# Substitutions in a nanobody designed against a HicB family antitoxin

The starting design is a 112-residue nanobody modelled against a strand and a helix of its target, a type II toxin-antitoxin system HicB family antitoxin from Oscillatoriophycideae. All structures and binding outcomes here come from computation rather than experiment.

Target sequence: MKNMMEYKGYFASVSYSDEDNIFYGKVEYIRSLISFEGNDVTSLRLNFQEAVDDYITMCEEKGIEPEKSFEGSFKVKTDK

Starting design: EVQLVESGGGLVQAGGSLRLSCVASGIDIDYAWLAWYRQPPGNERDWVATIRNGYKIHADSVKGRFTVSRDNAKNTLYLQMNSLEPEDTATYYCWDKDSNIWGQGTLVTVSS

This is the structural model for those sequences.
Amino acid sequence: MKNMMEYKGYFASVSYSDEDNIFYGKVEYIRSLISFEGNDVTSLRLNFQEAVDDYITMCEEKGIEPEKSFEGSFKVKTDK
Amino acid sequence: EVQLVESGGGLVQAGGSLRLSCVASGIDIDYAWLAWYRQPPGNERDWVATIRNGYKIHADSVKGRFTVSRDNAKNTLYLQMNSLEPEDTATYYCWDKDSNIWGQGTLVTVSS
Repeated sequence: MKNMMEYKGYFASVSYSDEDNIFYGKVEYIRSLISFEGNDVTSLRLNFQEAVDDYITMCEEKGIEPEKSFEGSFKVKTDK
Repeated sequence: EVQLVESGGGLVQAGGSLRLSCVASGIDIDYAWLAWYRQPPGNERDWVATIRNGYKIHADSVKGRFTVSRDNAKNTLYLQMNSLEPEDTATYYCWDKDSNIWGQGTLVTVSS
């Protein structure tokens, strides 16, 4: 059983902080640190997906290959 | 108009810490897509960290040592730099993606 969100081949852990009353998570199986938070599951998932999209976009703008998740499949999209 | 002003750079010994600030005007930092970049002497500008509402991204080279954050009340972006190494020597810039405006930079020198 897995308690991870998946988006574009990236996997993210999900946790809850009772002290801060917030959900949080990070992308697993890559070396870069992509972290996100949300007040509910819907916003947490959206922020995870947007963070992944921004990471990929930034890599493409800089001409570098986005890190591949070494636990899942991942597809690199090359725009014109 | 968007304006970004960095401060907090200086000379620090290896292993030390430093906090950089980037004061923004003309944008609401709570909703902006902001980043820290650095340019080592004689080298290209290099991405360090990104912050946006709801998430942060740190480059592999700085994760665990550097933390990007913001204070919405002061409309200020921060970069907390710990465990500094000589390789971190660079001029540090903040950048707003939507306006493509850069700050003027603040120099960080890490001596061994």

Numbering runs sequentially along each chain, not by an antibody scheme. In the binder's CDR2, G54, K56 and H58 form backbone hydrogen bonds with target strand residues E37, S35 and L33, respectively, while binder Y55 and I57 lie between that strand and the helix. Binder R52 (CDR2) and K97 (CDR3) form salt bridges with the helix, and W33 (CDR1) rests against it. From the framework, W47 meets target M58 and K62, and D60 and K63 meet target R31.

## 1. Y to K at position 55

Binder Y55 lies against target F36, E50, A51 and D54, and hydrogen-bonds to D54. The lysine mutant is predicted to engage the target less strongly than the starting design. It has no reliable pose, but a flexible, charged chain may replace the ring poorly in these surroundings.

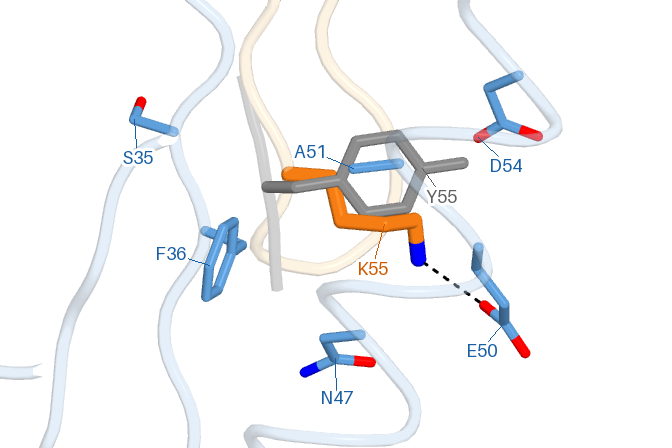
Y to K at position 55, with the old side chain gray, the new one orange and target residues, including F36, E50 and D54, blue. Only one of the repeated predictions is pictured each time, with dashes for its possible hydrogen bonds; the text follows the consensus of the predictions, so the two can differ.

## 2. Y to S at position 55 and K to R at position 56

Binder Y55 spans target F36 and the helix, while K56 pairs with the backbone of target S35. Predicted binding seems weaker than for the starting design. The mutant's placement is uncertain. Removing the ring may be costly in this context, although neither substitution is tested alone.

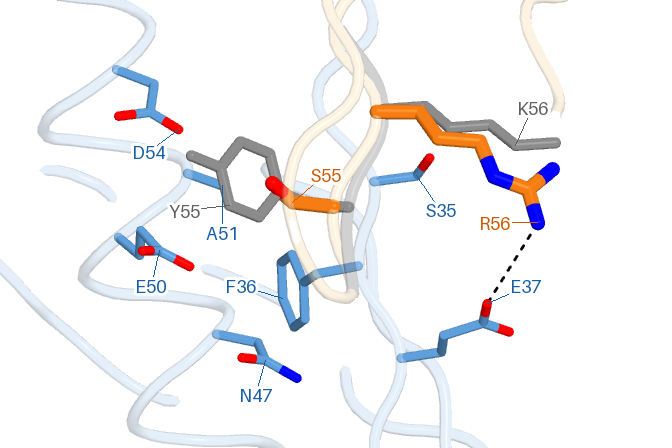
Y to S at position 55 and K to R at position 56, with target S35, F36 and D54.

## 3. I to V at position 29 and Y to S at position 55

Binder I29, in CDR1, has no consistent target contact, whereas Y55 touches both strand and helix. The calculation suggests poorer binding than for the starting design. No dependable pose emerges. The serine shared with the previous mutant is the likelier cause, perhaps because nothing here offsets the lost tyrosine contacts.

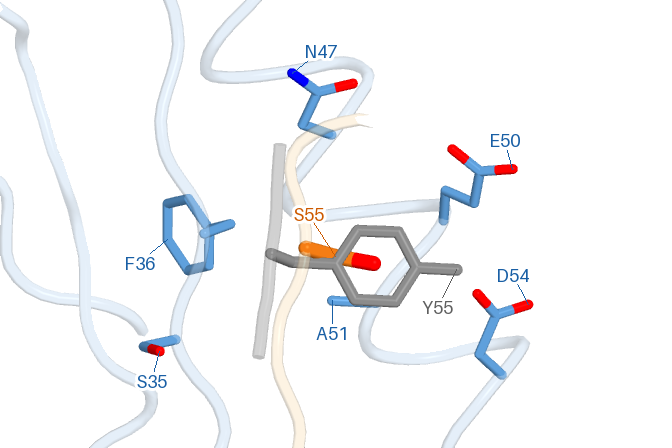
Y to S at position 55, with target F36, E50 and D54.

## 4. R to E at position 52

Binder R52 forms salt bridges with target E50 and D54. In a word, the prediction for glutamate is worse. The new contacts cannot be assigned, but a negative charge facing two carboxylates would plausibly turn attraction into repulsion.

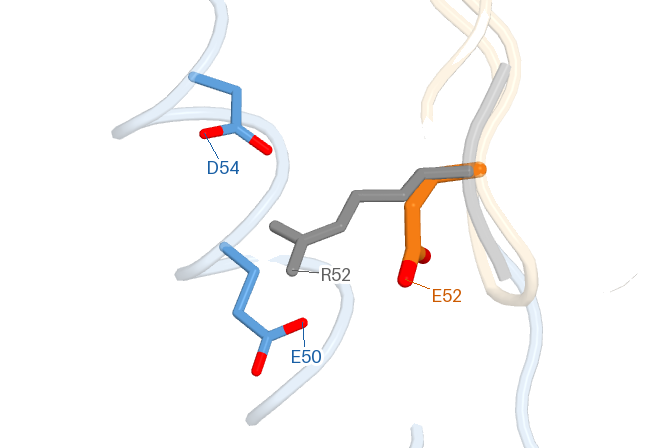
R to E at position 52, with target E50 and D54.

## 5. G to L at position 54

Binder G54 hydrogen-bonds to the backbone of target E37. With leucine, the complex is predicted to form about as readily, so the starting design stays. L54 keeps the bond and leans on E37, and binder N53 gains a hydrogen bond to target E50. There appears to be room for a side chain, but little reward.

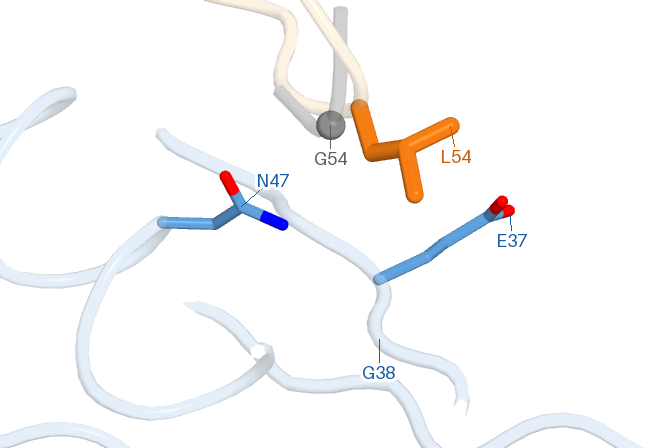
G to L at position 54, with target E37, G38 and N47.

## 6. G to E at position 54 and Y to F at position 55

Binder G54 pairs with target E37, and Y55 hydrogen-bonds to target D54. This mutant is predicted to engage the target far less strongly than the starting design. Its pose is unresolved. Glutamate may be repelled by E37, and phenylalanine lacks tyrosine's hydroxyl; either could contribute.

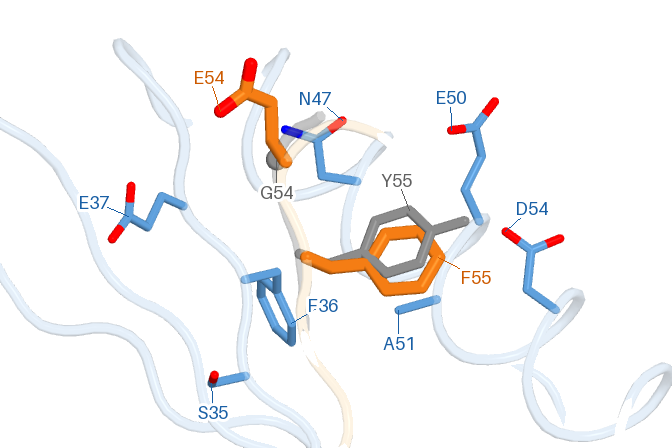
G to E at position 54 and Y to F at position 55, with target F36, E37 and D54.

## 7. W to Y at position 33, R to Y at position 52 and I to N at position 57

Binder W33 touches target D54, R52 bridges to target E50 and D54, and I57 sits against target I34 and Y55. Computed binding seems far weaker than for the starting design. No trustworthy pose results, possibly because the binder loses both a complementary charge and a hydrophobic contact.

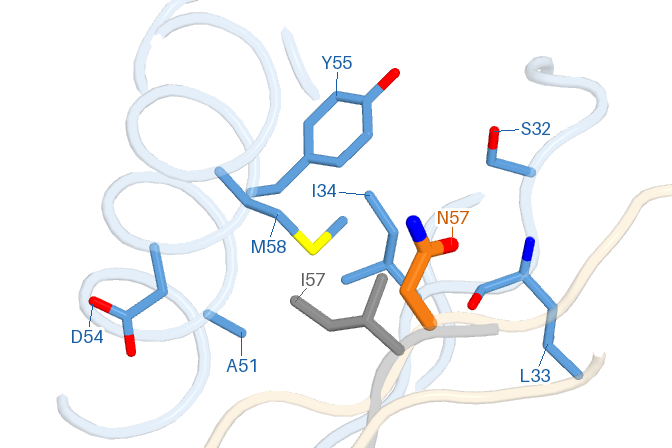
I to N at position 57, with target I34, Y55 and M58.

## 8. R to Y at position 52, K to V at position 56 and I to M at position 57

Binder R52 pairs with the helix's acids, K56 with the backbone of target S35, and I57 touches target I34 and Y55. Modelling suggests much poorer binding than for the starting design. The geometry is uncertain, but removing two positive charges beside an acidic surface is one plausible cost.

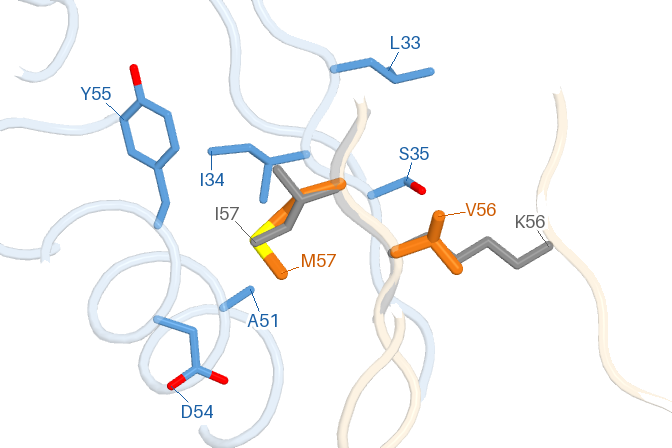
K to V at position 56 and I to M at position 57, laid onto the earlier design's pose, with target I34, S35 and Y55.

## 9. N to R at position 53

Binder N53, in CDR2, only grazes target N47. The predicted effect of arginine is, in a word, better, and this mutant becomes the best design so far. R53 also just brushes N47, while framework D46 gains a salt bridge with target K62. The local contacts do not explain the gain, though added positive charge may suit the acidic helix.

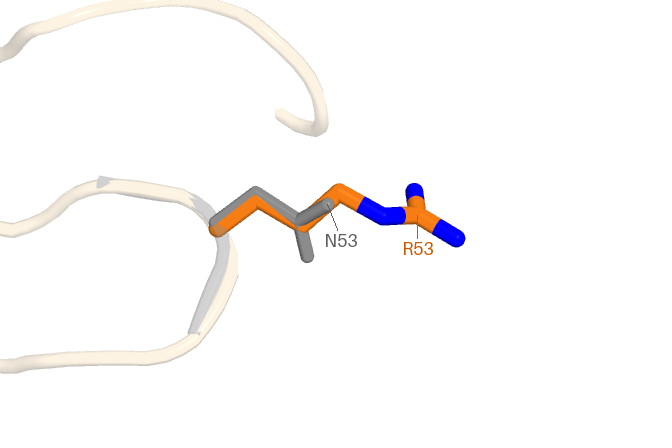
N to R at position 53, with no target residue close enough to be drawn.

## 10. Y to F at position 55 and I to L at position 57

Binder Y55 hydrogen-bonds to target D54, and I57 now contacts target I34, D54 and Y55. After these substitutions, the complex is expected to form far less readily than with the best design so far. The binder cannot be placed reliably. Both changes are conservative, yet the missing hydroxyl or the shifted branch point may spoil a close fit.

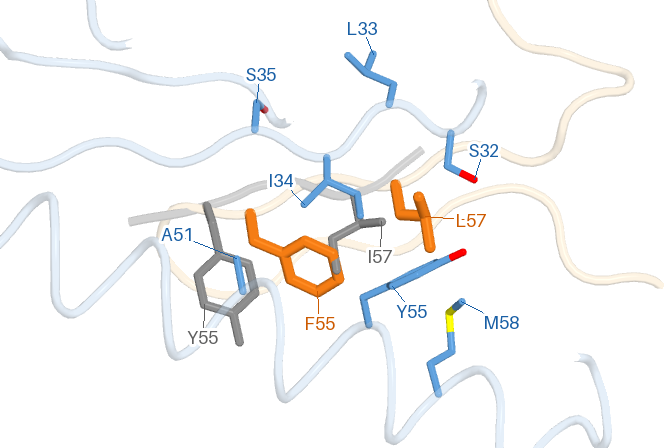
Y to F at position 55 and I to L at position 57, with target I34, A51 and Y55.

## 11. G to E at position 54, Y to F at position 55 and I to W at position 57

Binder G54 pairs with target E37, while binder Y55 and I57 sit between strand and helix. The mutant is predicted to engage the target far more weakly than the best design so far. Its pose is undetermined. Two of these substitutions have already fared badly together, and a bulky tryptophan apparently offers no rescue.

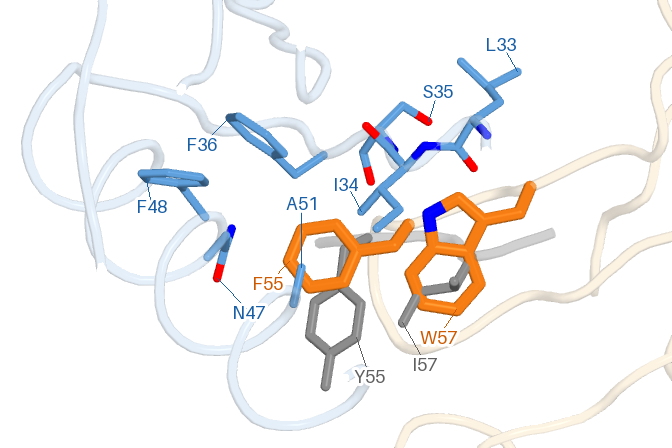
Y to F at position 55 and I to W at position 57, with target I34, F36 and A51.

## 12. R to K at position 52 and Y to L at position 55

In the best design so far, binder R52 only skims target D54, while Y55 retains its contacts with target F36 and the helix. Predicted binding strength seems far lower for the mutant. No clear pose is found. Since charge is preserved, altered shape or hydrogen bonding is the likelier cause.

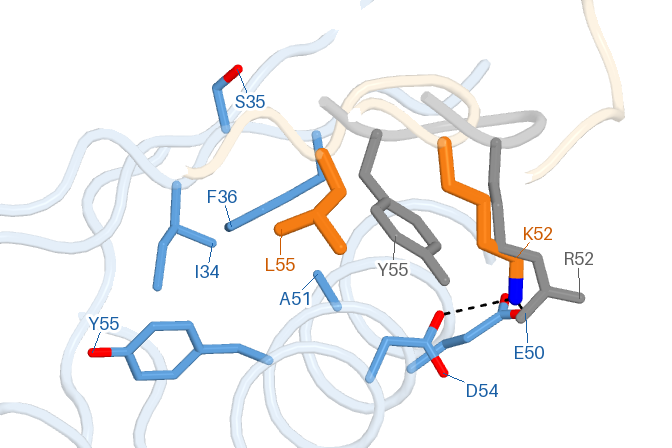
R to K at position 52 and Y to L at position 55, with target F36, E50 and D54.

## 13. R to Y at position 53, Y to H at position 55 and K to Y at position 56

Binder R53 brushes target N47, Y55 lies on target F36 and the helix, and K56 pairs with target S35. The calculation suggests poorer binding than for the best design so far. Without a dependable pose, the loss of two positive charges and the smaller ring at position 55 both remain possible causes.

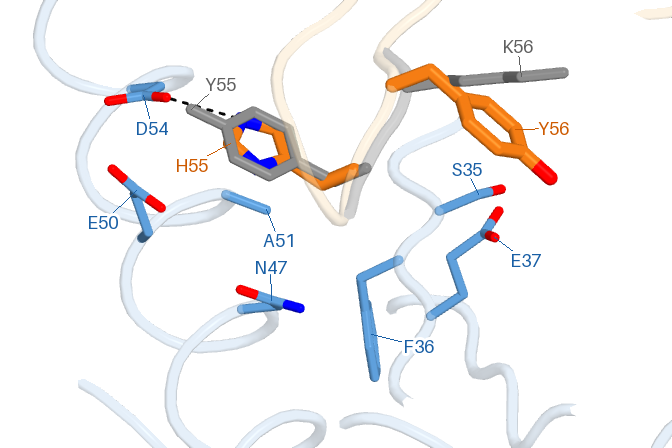
Y to H at position 55 and K to Y at position 56, with target S35, F36 and D54.

## 14. Y to N at position 55

Binder Y55 touches target F36, E50, A51 and D54. In a word, asparagine is predicted to be worse. N55 touches target N47 and A51 and hydrogen-bonds to E50 and the N47 backbone. Binder W33 also reaches target T57, while R52 contacts target E50 and R53 forms a salt bridge with it. These gains apparently fail to repay the lost contacts with F36 and D54.

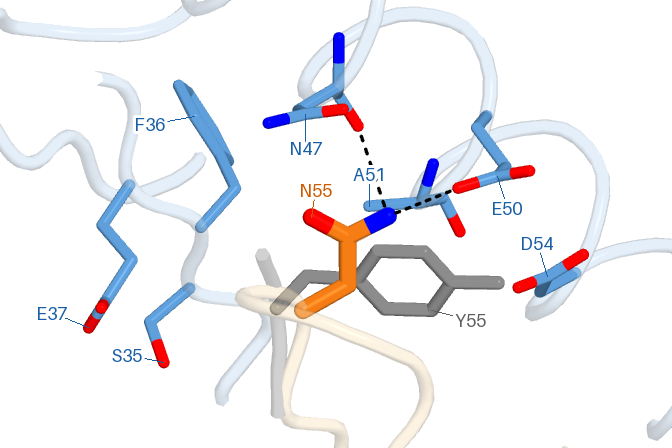
Y to N at position 55, with target N47, E50 and A51.

## 15. G to R at position 54

Binder G54 meets target E37 through its backbone. With arginine, the complex is predicted to form about as readily, and the substitution is not kept. R54 preserves the backbone bond, touches target E37 and N47, and forms a salt bridge with E37. Binder W33 reaches target T57 and R53 bridges to target E50, but binder D60 loses a salt bridge with target R31. The gains and the loss may cancel.

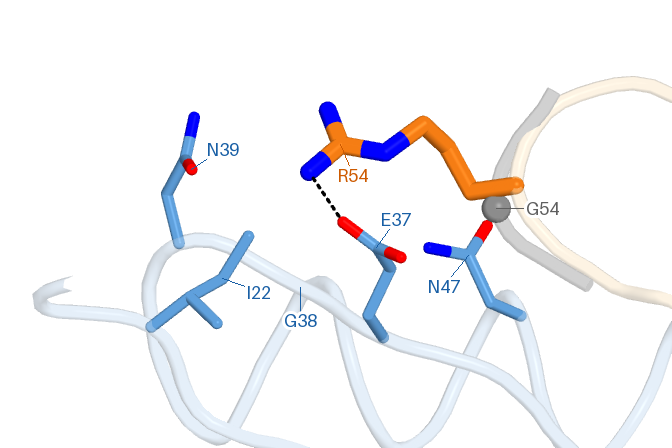
G to R at position 54, with target E37 and N47.

## 16. Y to S at position 55 and K to R at position 56, alongside R53

This pair returns in the design carrying R53, again replacing the ring on target F36 and the lysine opposite target S35. The mutant is predicted to engage the target far less strongly than the best design so far. Its placement is again unreliable, so R53 seems unable to compensate.

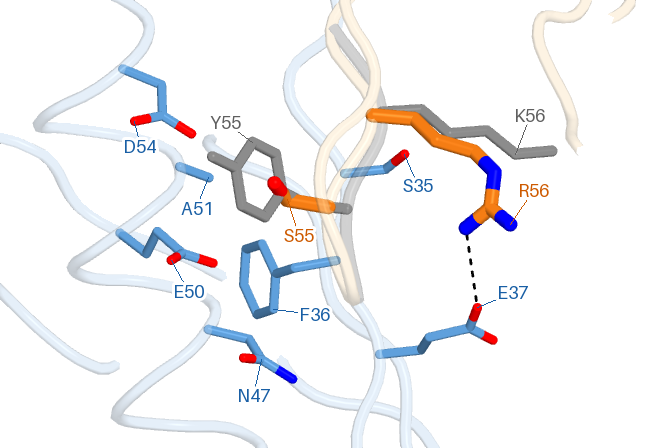
Y to S at position 55 and K to R at position 56, with target S35, F36 and E50.

## 17. T to V at position 50, K to T at position 56 and K to R at position 97

Binder T50, in CDR2, scarcely reaches target M58, K56 pairs with target S35, and K97 forms a salt bridge with target E61. Predicted binding seems stronger than for the best design so far, and all three substitutions are carried forward.

V50 now rests against M58, T56 keeps the backbone bond, and R97 bridges to target D54 instead. Binder I57 also meets M58, and D46 presses against target K62. Better nonpolar cover of the methionine, threonine's preference for strands and the relocated salt bridge could each help, but their shares cannot be separated.

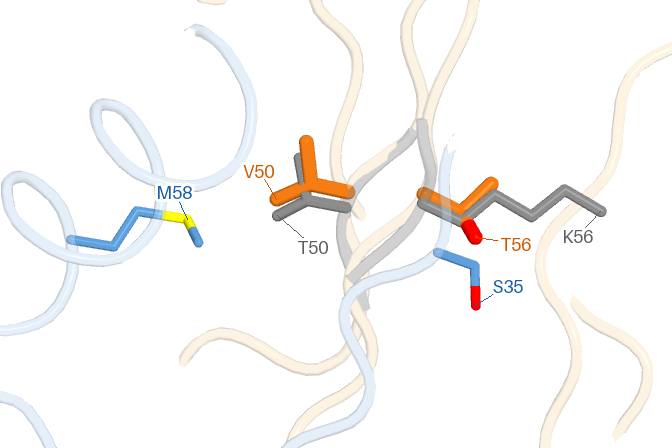
T to V at position 50 and K to T at position 56, with target S35 and M58.

## 18. W to L at position 33 and Y to S at position 55

Binder W33 now touches target D54 and M58, and Y55 touches target F36, N47, E50, A51 and D54; both hydrogen-bond to D54. Modelling the substitutions suggests better binding than for the best design so far, and both are kept.

L33 touches only D54 and S55 only F36. Binder I57 loses M58, but framework Y37 gains it, while framework W47 meets target Y55 and hydrogen-bonds to the M58 backbone. Shrinking two large residues together may let the helix settle against the framework. Earlier serine mutants retain W33 and lack the preceding three substitutions, so the benefit probably depends on context and cannot be credited to either change alone.

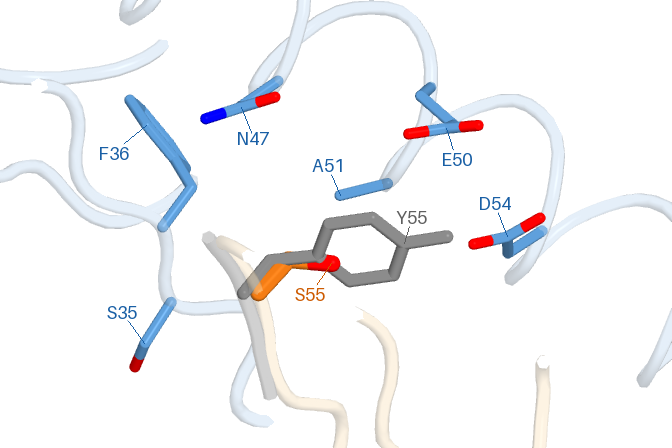
Y to S at position 55, with target F36, E50 and D54.

## The resulting design

Mutant 18 is the best overall, with a confidently modelled interface and far better predicted binding than the starting design. It carries L33, V50, R53, S55, T56 and R97.

Final design: EVQLVESGGGLVQAGGSLRLSCVASGIDIDYALLAWYRQPPGNERDWVAVIRRGSTIHADSVKGRFTVSRDNAKNTLYLQMNSLEPEDTATYYCWDRDSNIWGQGTLVTVSS

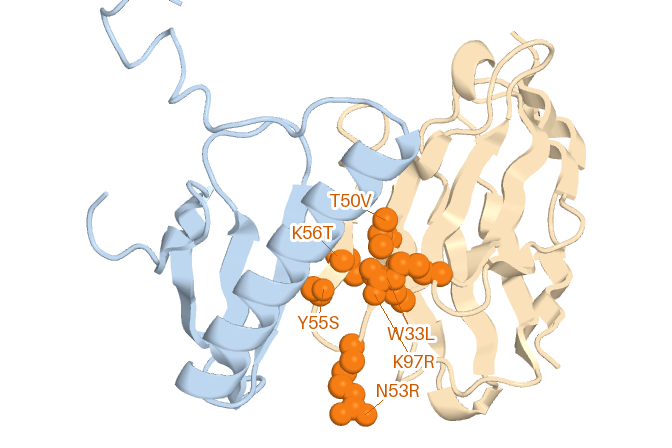
The whole final complex, with the target pale blue, the binder pale orange and side chains that differ from the start as orange spheres.

## What the target wants from a binder

The predictions favor a CDR2 whose backbone pairs with target E37, S35 and L33 through binder positions 54, 56 and 58. Glycine suffices at 54, where leucine and arginine bring no clear gain, and threonine is accommodated at 56.

They also favor nonpolar and aromatic side chains around target M58, supplied by binder Y37, W47, V50 and W95, with binder I57 against target I34 and Y55. Every replacement of I57 fares badly, although none is tested alone.

Charges are best matched to the surface: binder R52 and R97 face the acidic patch of target E50 and D54, R53 helps without a clear contact, and binder D46 pairs with target K62. The predictions argue against glutamate at binder position 52 and, less directly, at 54.

Binder position 55 depends on its surroundings. Every mutant that replaces its tyrosine while keeping W33 is predicted to bind more weakly, so changing it alone is best avoided. Serine is favored only together with leucine at 33, in a design already carrying V50, R53, T56 and R97.